Minibinder design against a Brevundimonas STAS/SEC14 domain-containing protein

An arginine on a helix marked this site on the STAS/SEC14 domain-containing protein from Brevundimonas, offering both a positive charge and a long side chain to pack against. Leucines and acidic residues made up much of the remaining surface. All structures and binding outcomes here were predicted, and none was tested by experiment.

Target sequence: MKPGIEIDDACRRVVLTCTFNVMARDLNGALLGLVLEKPERADHDFIIDLRESYGDGSHDDVVRTAETFRACGAGRRASHTCFISFDAGFVDWARTMDFCFTNRTHHVFSTPEEAHAFLDRRQDGRRAVAAA

Starting binder, 63 residues: GKTRIEFDFDFDNYTLEDLIELLDSAARNGLSREQLRELIKVFSKDFGEESIEELEEWLKERQ

Predicted complex (target, then binder):
Amino acid sequence: MKPGIEIDDACRRVVLTCTFNVMARDLNGALLGLVLEKPERADHDFIIDLRESYGDGSHDDVVRTAETFRACGAGRRASHTCFISFDAGFVDWARTMDFCFTNRTHHVFSTPEEAHAFLDRRQDGRRAVAAA
Amino acid sequence: GKTRIEFDFDFDNYTLEDLIELLDSAARNGLSREQLRELIKVFSKDFGEESIEELEEWLKERQ
């Protein structure tokens, strides 16, 4: 089942919402599709809501996703991925992802509001310039 | 446009045809020949020499 997707290219932000029927392959396919449709999205900020999902992704999947982002030109701007999860172990997974991606930092929050607030603080000046 | 988000792409269970479809979509969306070559490298380790030759021929005929 595909994740819910909300795209704001002007603000360089994408929100993916994974319900219980969304598998890791569905999420990975959505990420590939997003960046292949518009490669500039490889440096967008992502919020990935996993509160209703099972964590069935693998290290190899993460590596290939990171490599695809790089093939699309990722790393020219600092970017952030914010996972929404209640799983305390996901913090270790986020650190692994920091190693695999170029110039992208991964964070874990308990609510979407926290993730949006974090990104809003970092993007205020950048958003004004990028929206020109 | 009506560009769809891609179908389920399973890194552990996909065919050469699935990859070529992905590459065709990427080319239509403006990835350069160099970017397409890098994308092939991401997935080429899953295939034997005959399939890799087919991918290289696909790349040669594009752009």
């Amino acid at each position: 089942m595909k994740p819910g997707i909300e795209i704001d290219d002007a603000c360089r932000r994408v929100v993916l919402t994974c319900t219980f029927n969304v598998m890791a392959r569905d999420l990975n396919g959505a990420l590939l599709g997003l960046v292949l449709e518009k490669p500039e999205r490889a440096d967008h900020d992502f919020i990935i809501d996993l509160r209703e999902s099972y964590g069935d992704g693998s290290h190899d999947d993460v590596v290939r996703t990171a490599e695809t982002f790089r093939a699309c030109g990722a790393g020219r701007r600092a970017s952030h991925t914010c996972f929404i999860s209640f799983d305390a172990g996901f913090v270790d997974w986020a650190r692994t992802m920091d190693f695999c991606f170029t110039n992208r930092t991964h964070h874990v929050f308990s609510t979407p509001e926290e993730a949006h607030a974090f990104l809003d603080r970092r993007q205020d000046g950048r958003r004004a310039v990028a929206a020109a | 446009g009506k560009t769809r988000i891609e179908f389920d792409f399973d890194f552990d269970n996909y065919t050469l045809e699935d990859l070529i479809e992905l590459l065709d979509s990427a080319a239509r969306n403006g990835l350069s020949r160099e970017q397409l070559r890098e994308l092939i490298k991401v997935f080429s380790k899953d295939f034997g020499e005959e399939s890799i030759e087919e991918l290289e021929e696909w790349l040669k005929e594009r752009q």

In the starting model, that arginine, target Arg64, met binder Phe11, Val42 and Asp46. A binder loop carrying Phe7, Phe9 and Phe11 ran along the target helix bearing Leu32 and Leu36. Each step altered the best design so far, and all substitutions refer to the binder.

Step 1. With p.Phe7Tyr, p.Asn29Arg and p.Leu39Ile, predicted affinity fell far below that of the starting design. Binder Asn29 had hydrogen-bonded to the backbone of target Leu36, and binder Leu39 had rested against target Leu36, Thr68 and Ala71. The variant could not be placed reliably, and no single substitution could be blamed.

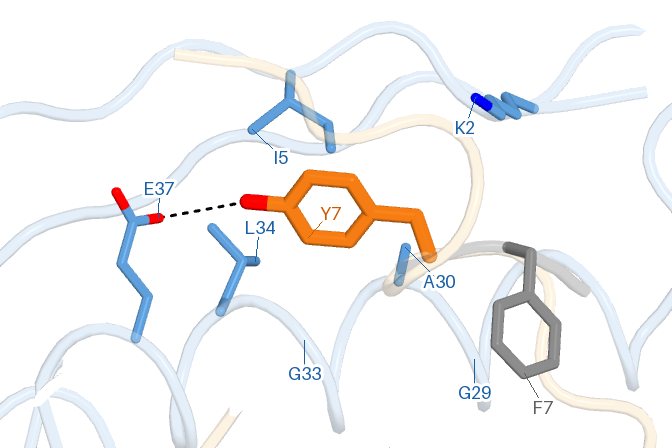
Binder p.Phe7Tyr, with the old side chain gray, the new one orange and target residues, including Lys2, Ile5 and Gly29, blue. Each close-up shows one of several predicted models, with close polar atoms joined by dashes; the text goes by what most predictions agree on, which may be fewer bonds.

Step 2. Combining p.Phe7Tyr, p.Asn29Arg and p.Val42Ile reduced predicted binding. Binder Phe7 had only grazed target Lys2 and Gly29, while binder Val42 had lain against target Arg64 and Glu67. The pose was again uncertain. Suspicion fell on the substitutions shared with step 1, although neither was tried alone.

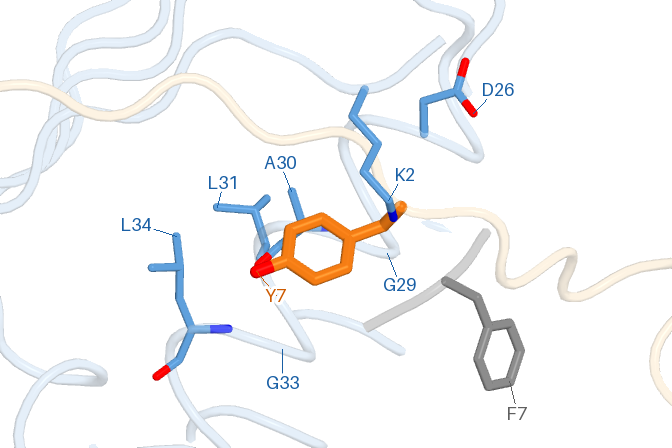
Binder p.Phe7Tyr, overlaid on the earlier pose, near target Lys2, Gly29 and Gly33.

Step 3. Predicted affinity rose with p.Glu6Gly, which was carried forward. The glutamate had brushed target Lys2, and the glycine only skimmed target Gly29, Leu32 and Gly33. The gains lay nearby: binder Arg4 formed a salt bridge with target Glu37, binder Phe7 settled against target Ile5 and Ala30, and binder Asp8 no longer sat near the like charge of target Asp26. Glycine's small size and flexible backbone probably let the loop fit more closely.

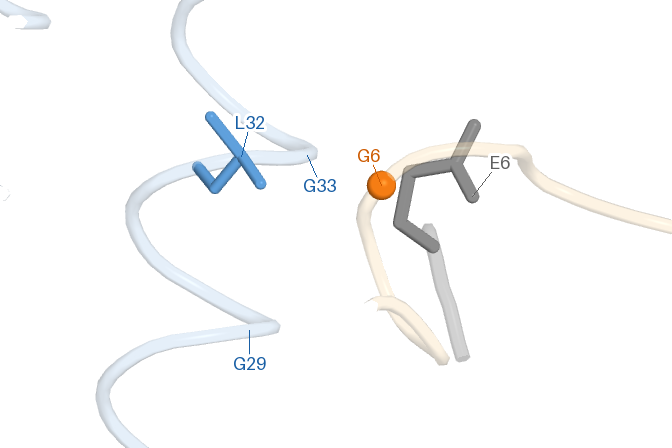
Binder p.Glu6Gly beside target Gly29, Leu32 and Gly33.

Step 4. Together, p.Phe7Ile, p.Gln35Asn and p.Val42Tyr sharply decreased predicted affinity. Binder Phe7 had covered target Ile5, Ala30, Gly33 and Leu34, and binder Gln35 had touched target Ala71. Losing the flat ring, or crowding target Arg64 and Glu67 with tyrosine, might have contributed, but there was no dependable pose to check.

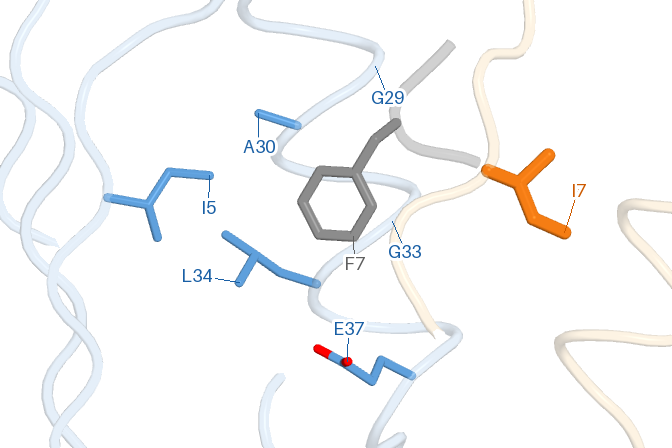
Binder p.Phe7Ile, overlaid on the earlier pose, among target Ile5, Ala30, Gly33 and Leu34.

Step 5. Predicted binding was reduced by p.Phe9Ile. The phenylalanine had packed against target Leu32, whereas isoleucine made only glancing contact with target Arg25. Binder Phe7 also came away from target Ile5, Ala30 and Leu34, suggesting that the ring at position 9 helped seat the surrounding loop.

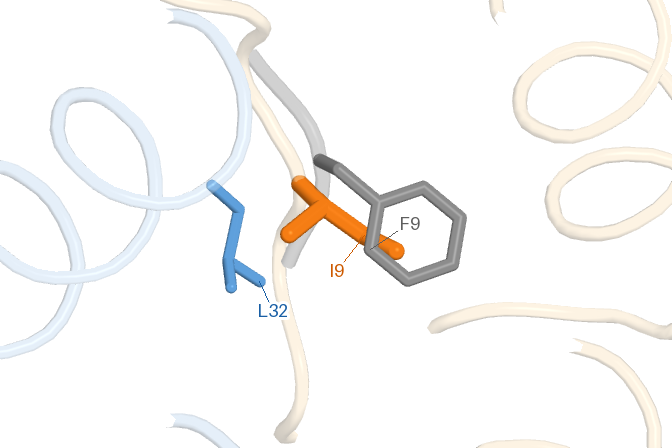
Binder p.Phe9Ile beside target Leu32.

Step 6. After p.Phe9Asn, p.Phe11Trp and p.Glu38Phe, predicted affinity fell steeply. Binder Phe11 had nestled among target Asn28, Leu32, Asp61 and Arg64, and binder Glu38 had met target Ala71. No reliable complex emerged. Polar asparagine was plausibly a poor partner for target Leu32, and tryptophan may have been too bulky, but the effects were inseparable.

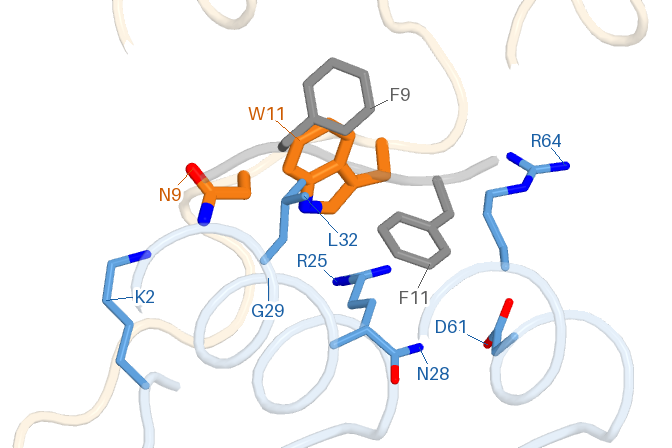
Binder p.Phe11Trp and p.Phe9Asn, overlaid on the earlier pose, near target Asn28, Leu32, Asp61 and Arg64.

Step 7. The set p.Phe9Leu, p.Phe11Thr and p.Asn29Val greatly reduced predicted binding. It removed the rings beside target Leu32, along with the amide that had bonded to the backbone of target Leu36, a role valine's side chain cannot fill. With the pose unresolved, any of these losses could have mattered.

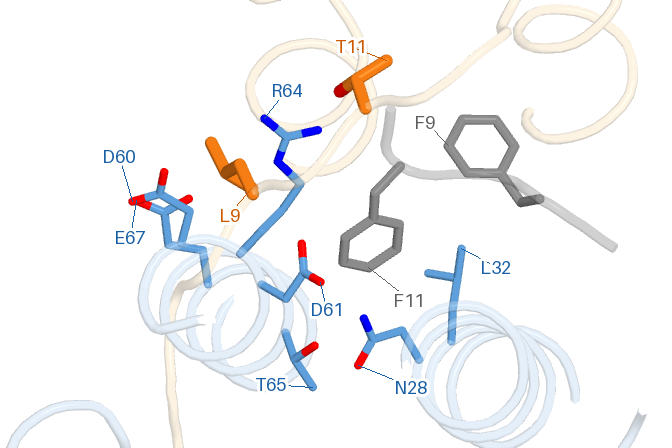
Binder p.Phe11Thr and p.Phe9Leu, overlaid on the earlier pose, near target Asn28, Leu32 and Arg64.

Step 8. Predicted affinity decreased with p.Phe7Tyr, p.Phe11Met and p.Lys45Pro. Binder Lys45 had formed a salt bridge with target Glu67, which proline could not replace, and both phenylalanines had been packed against the target. The variant's placement was doubtful, leaving the cause open.

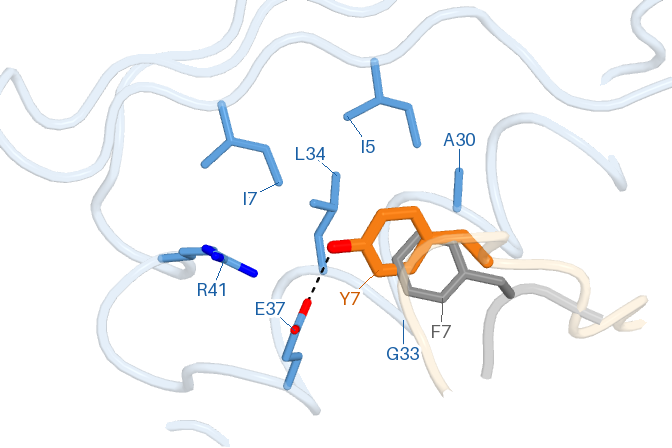
Binder p.Phe7Tyr near target Ile5, Ala30, Leu34 and Glu37.

Step 9. Introducing p.Gly6Thr, p.Phe9Val and p.Leu22Trp reduced predicted binding. Binder Leu22 had sat against target Leu32 and Leu36, where tryptophan may have lacked room. Threonine could also have restricted the loop, and valine offered target Leu32 less surface than phenylalanine. No trustworthy pose distinguished these possibilities.

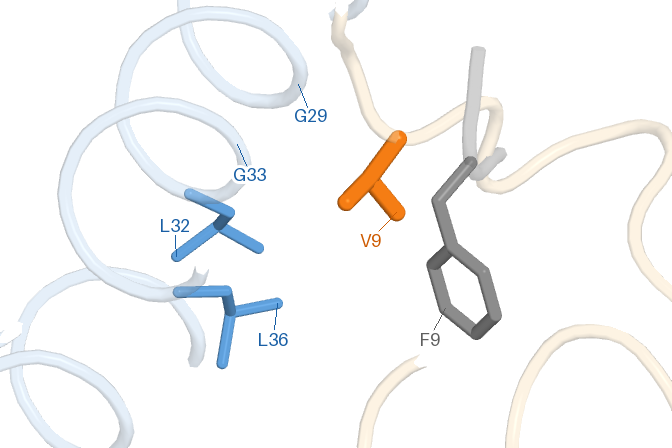
Binder p.Phe9Val beside target Gly29, Leu32, Gly33 and Leu36.

Step 10. With p.Phe11Leu alone, predicted affinity fell sharply. Binder Phe11 had contacted target Asn28, Leu32, Asp61 and Arg64 and made a backbone hydrogen bond with that arginine. The leucine variant found no convincing pose. Because leucine is also hydrophobic, this position appeared to depend on the reach or flat face of the ring.

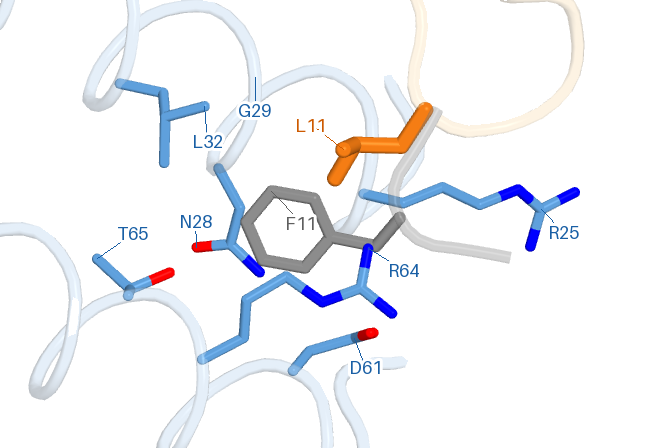
Binder p.Phe11Leu among target Asn28, Leu32, Asp61 and Arg64.

Step 11. The substitution p.Leu31Tyr decreased predicted affinity. The leucine had touched target Pro39. Tyrosine kept that contact, reached target Leu36 and Cys72, and hydrogen-bonded to the backbone of target Val35. However, binder Phe11 lost its packing with target Asp61, as did binder Phe43 with target Arg64. The local gain may have cost a better fit elsewhere.

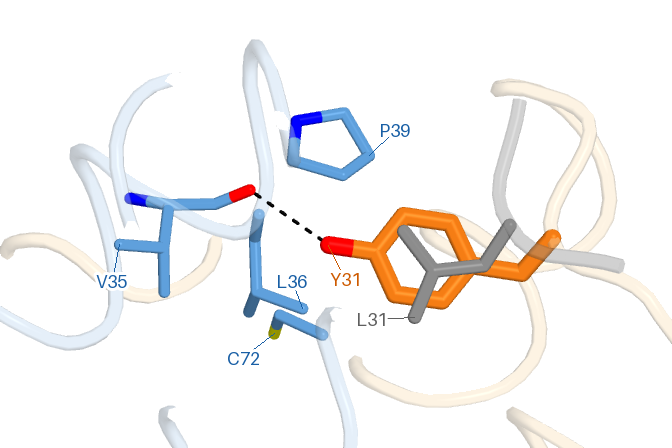
Binder p.Leu31Tyr with target Val35, Leu36, Pro39 and Cys72.

Step 12. Predicted binding was improved by p.Phe43Tyr, which joined Gly6 in the best design so far. The phenylalanine had lain against target Leu32 and Arg64. Tyrosine stayed on Arg64 and added a hydrogen bond to target Thr68. Giving the new hydroxyl a polar partner probably explained the gain, even though binder Phe11 lost its backbone hydrogen bond with target Arg64.

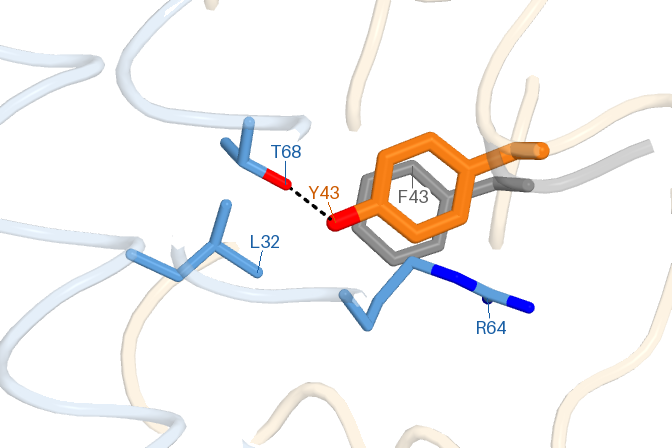
Binder p.Phe43Tyr with target Leu32, Arg64 and Thr68.

Step 13. When p.Phe11Leu, p.Arg37Gly and p.Lys45Glu were combined, predicted affinity decreased greatly. The pose was uncertain, but the leucine had already been costly alone in step 10. Glutamate at binder position 45 would also be expected to repel target Glu67, the lysine's former partner. Binder Arg37 had made no lasting target contact, though glycine might have weakened its helix.

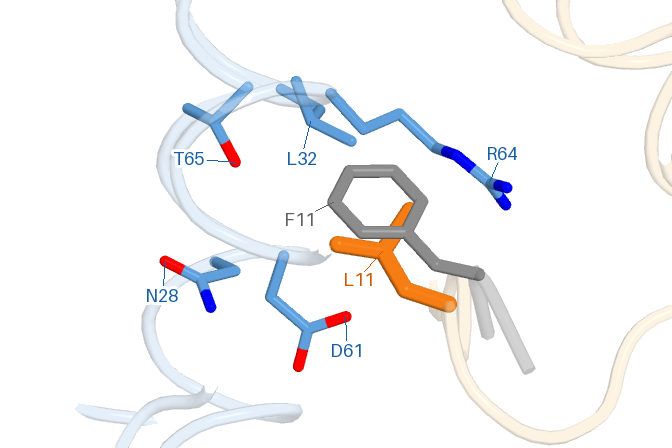
Binder p.Phe11Leu near target Asn28, Asp61, Arg64 and Thr65.

Step 14. The substitution p.Asp8Asn strongly reduced predicted binding. The aspartate had formed a salt bridge with target Lys2, while the similarly sized but neutral asparagine found no stable partner. Binder Phe7 also lost target Ile5, Ala30 and Leu34, so the charge pair seemed to hold this stretch of loop in place.

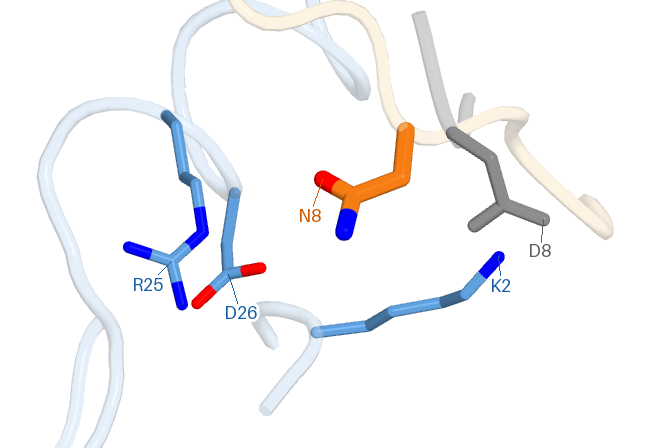
Binder p.Asp8Asn with target Lys2, Arg25 and Asp26.

Step 15. Predicted affinity increased with p.Glu38Ala, p.Val42Ile and p.Asp46Phe, and all three were kept. Binder Ile42 reached target Arg64 and Glu67, where valine had by then met only Glu67. Binder Ala38 retained just a light touch on target Ala71, and Phe46 gave up the salt bridge to target Arg64 without a steady replacement. In the loop, binder Ile5, Phe7 and Phe11 gained target Leu36, Lys2 and Arg25, respectively, while Phe7 left target Gly33, Leu34 and Glu37. The benefit could not be assigned to any one substitution.

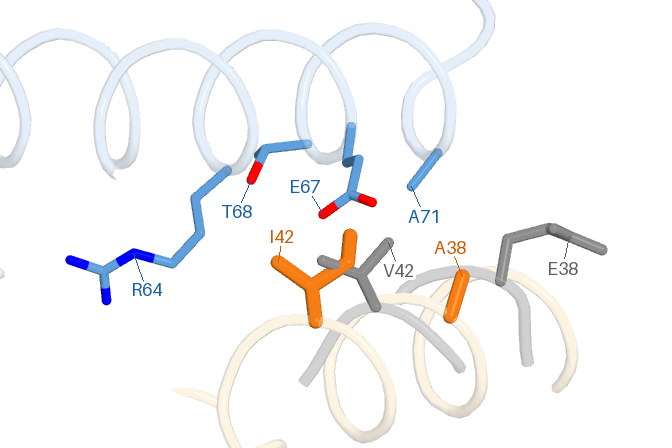
Binder p.Val42Ile and p.Glu38Ala with target Arg64, Glu67, Thr68 and Ala71.

Step 16. With p.Ile5Val, p.Gly6Asp and p.Leu16Val, predicted affinity fell steeply. The pose shifted, and binder residue 5 left target Leu36 and Glu37 to pack and pair backbones with target Ile5. Binder Asp6 grazed target Pro3, while position 16 stayed off the interface. Binder Phe7 lost target Lys2 and binder Phe9 lost target Leu32. New contacts, including a salt bridge from binder Asp12 to target Arg25, apparently did not compensate.

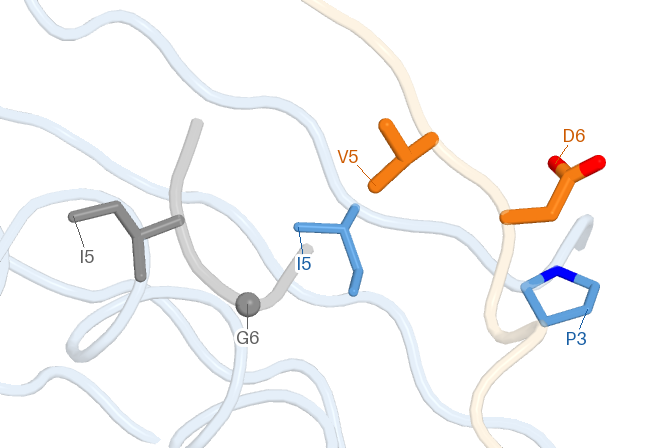
Binder p.Ile5Val and p.Gly6Asp near target Pro3 and Ile5, with the old binder overlaid on the new pose.

Step 17. Predicted binding was reduced by p.Arg4Gly. The salt bridge to target Glu37 disappeared, binder Ile5 left target Leu36, and binder Phe7 traded target Lys2 for Gly33. Although binder Asp8 paired with target Lys2 again, the arginine had probably served as a useful tether for the loop.

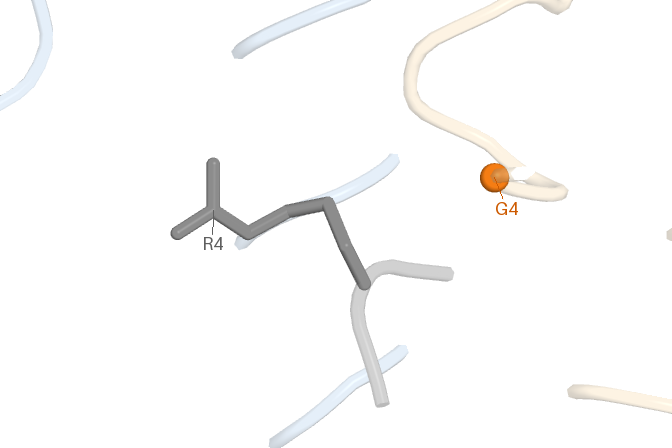
Binder p.Arg4Gly, with the old binder overlaid on the new pose and no target residue close enough to draw.

Step 18. On the best design so far, p.Phe9Ile greatly decreased predicted affinity. The ring had still been resting on target Leu32, and without it the binder could not be positioned with confidence. As in step 5, a shorter, branched side chain seemed unable to stand in for phenylalanine.

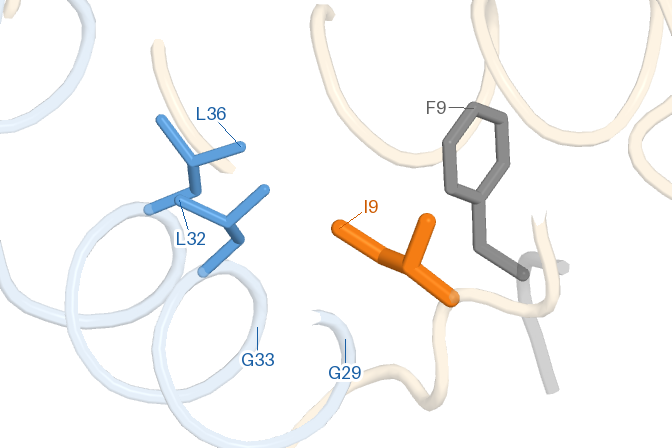
Binder p.Phe9Ile beside target Gly29, Leu32, Gly33 and Leu36.

The best design overall came from step 15 and carried p.Glu6Gly, p.Glu38Ala, p.Val42Ile, p.Phe43Tyr and p.Asp46Phe. Its predicted binding was greatly improved over the start, and its interface was modelled with confidence.

Final binder: GKTRIGFDFDFDNYTLEDLIELLDSAARNGLSREQLRALIKIYSKFFGEESIEELEEWLKERQ

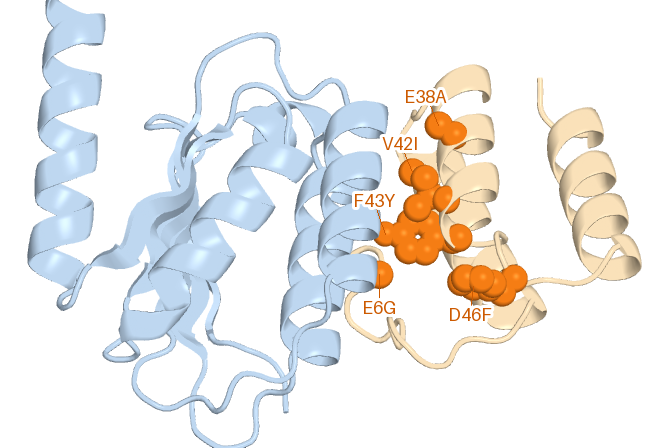
The final complex, with the target pale blue, the binder pale orange and side chains that differ from the start as orange spheres.

The predictions favored a binder loop with Phe9 on target Leu32 and Phe11 among target Asn28, Asp61 and Arg64. They also favored glycine at binder position 6, Arg4 opposite target Glu37, and Asp8, although its bridge to target Lys2 was absent from the final model. Elsewhere, they preferred Tyr43, whose hydroxyl could bond to target Thr68. The best model also placed binder Leu22, Leu31 and Leu39 around target Leu36, binder Asn29 on the adjoining target backbone, and binder Ile42 and Lys45 at target Glu67, though most of these were never varied alone. On the same predicted evidence, the changes to avoid were aliphatic replacements for the rings at binder positions 9 and 11, loss of charge at 4 or 8, and a bulky tyrosine at 31.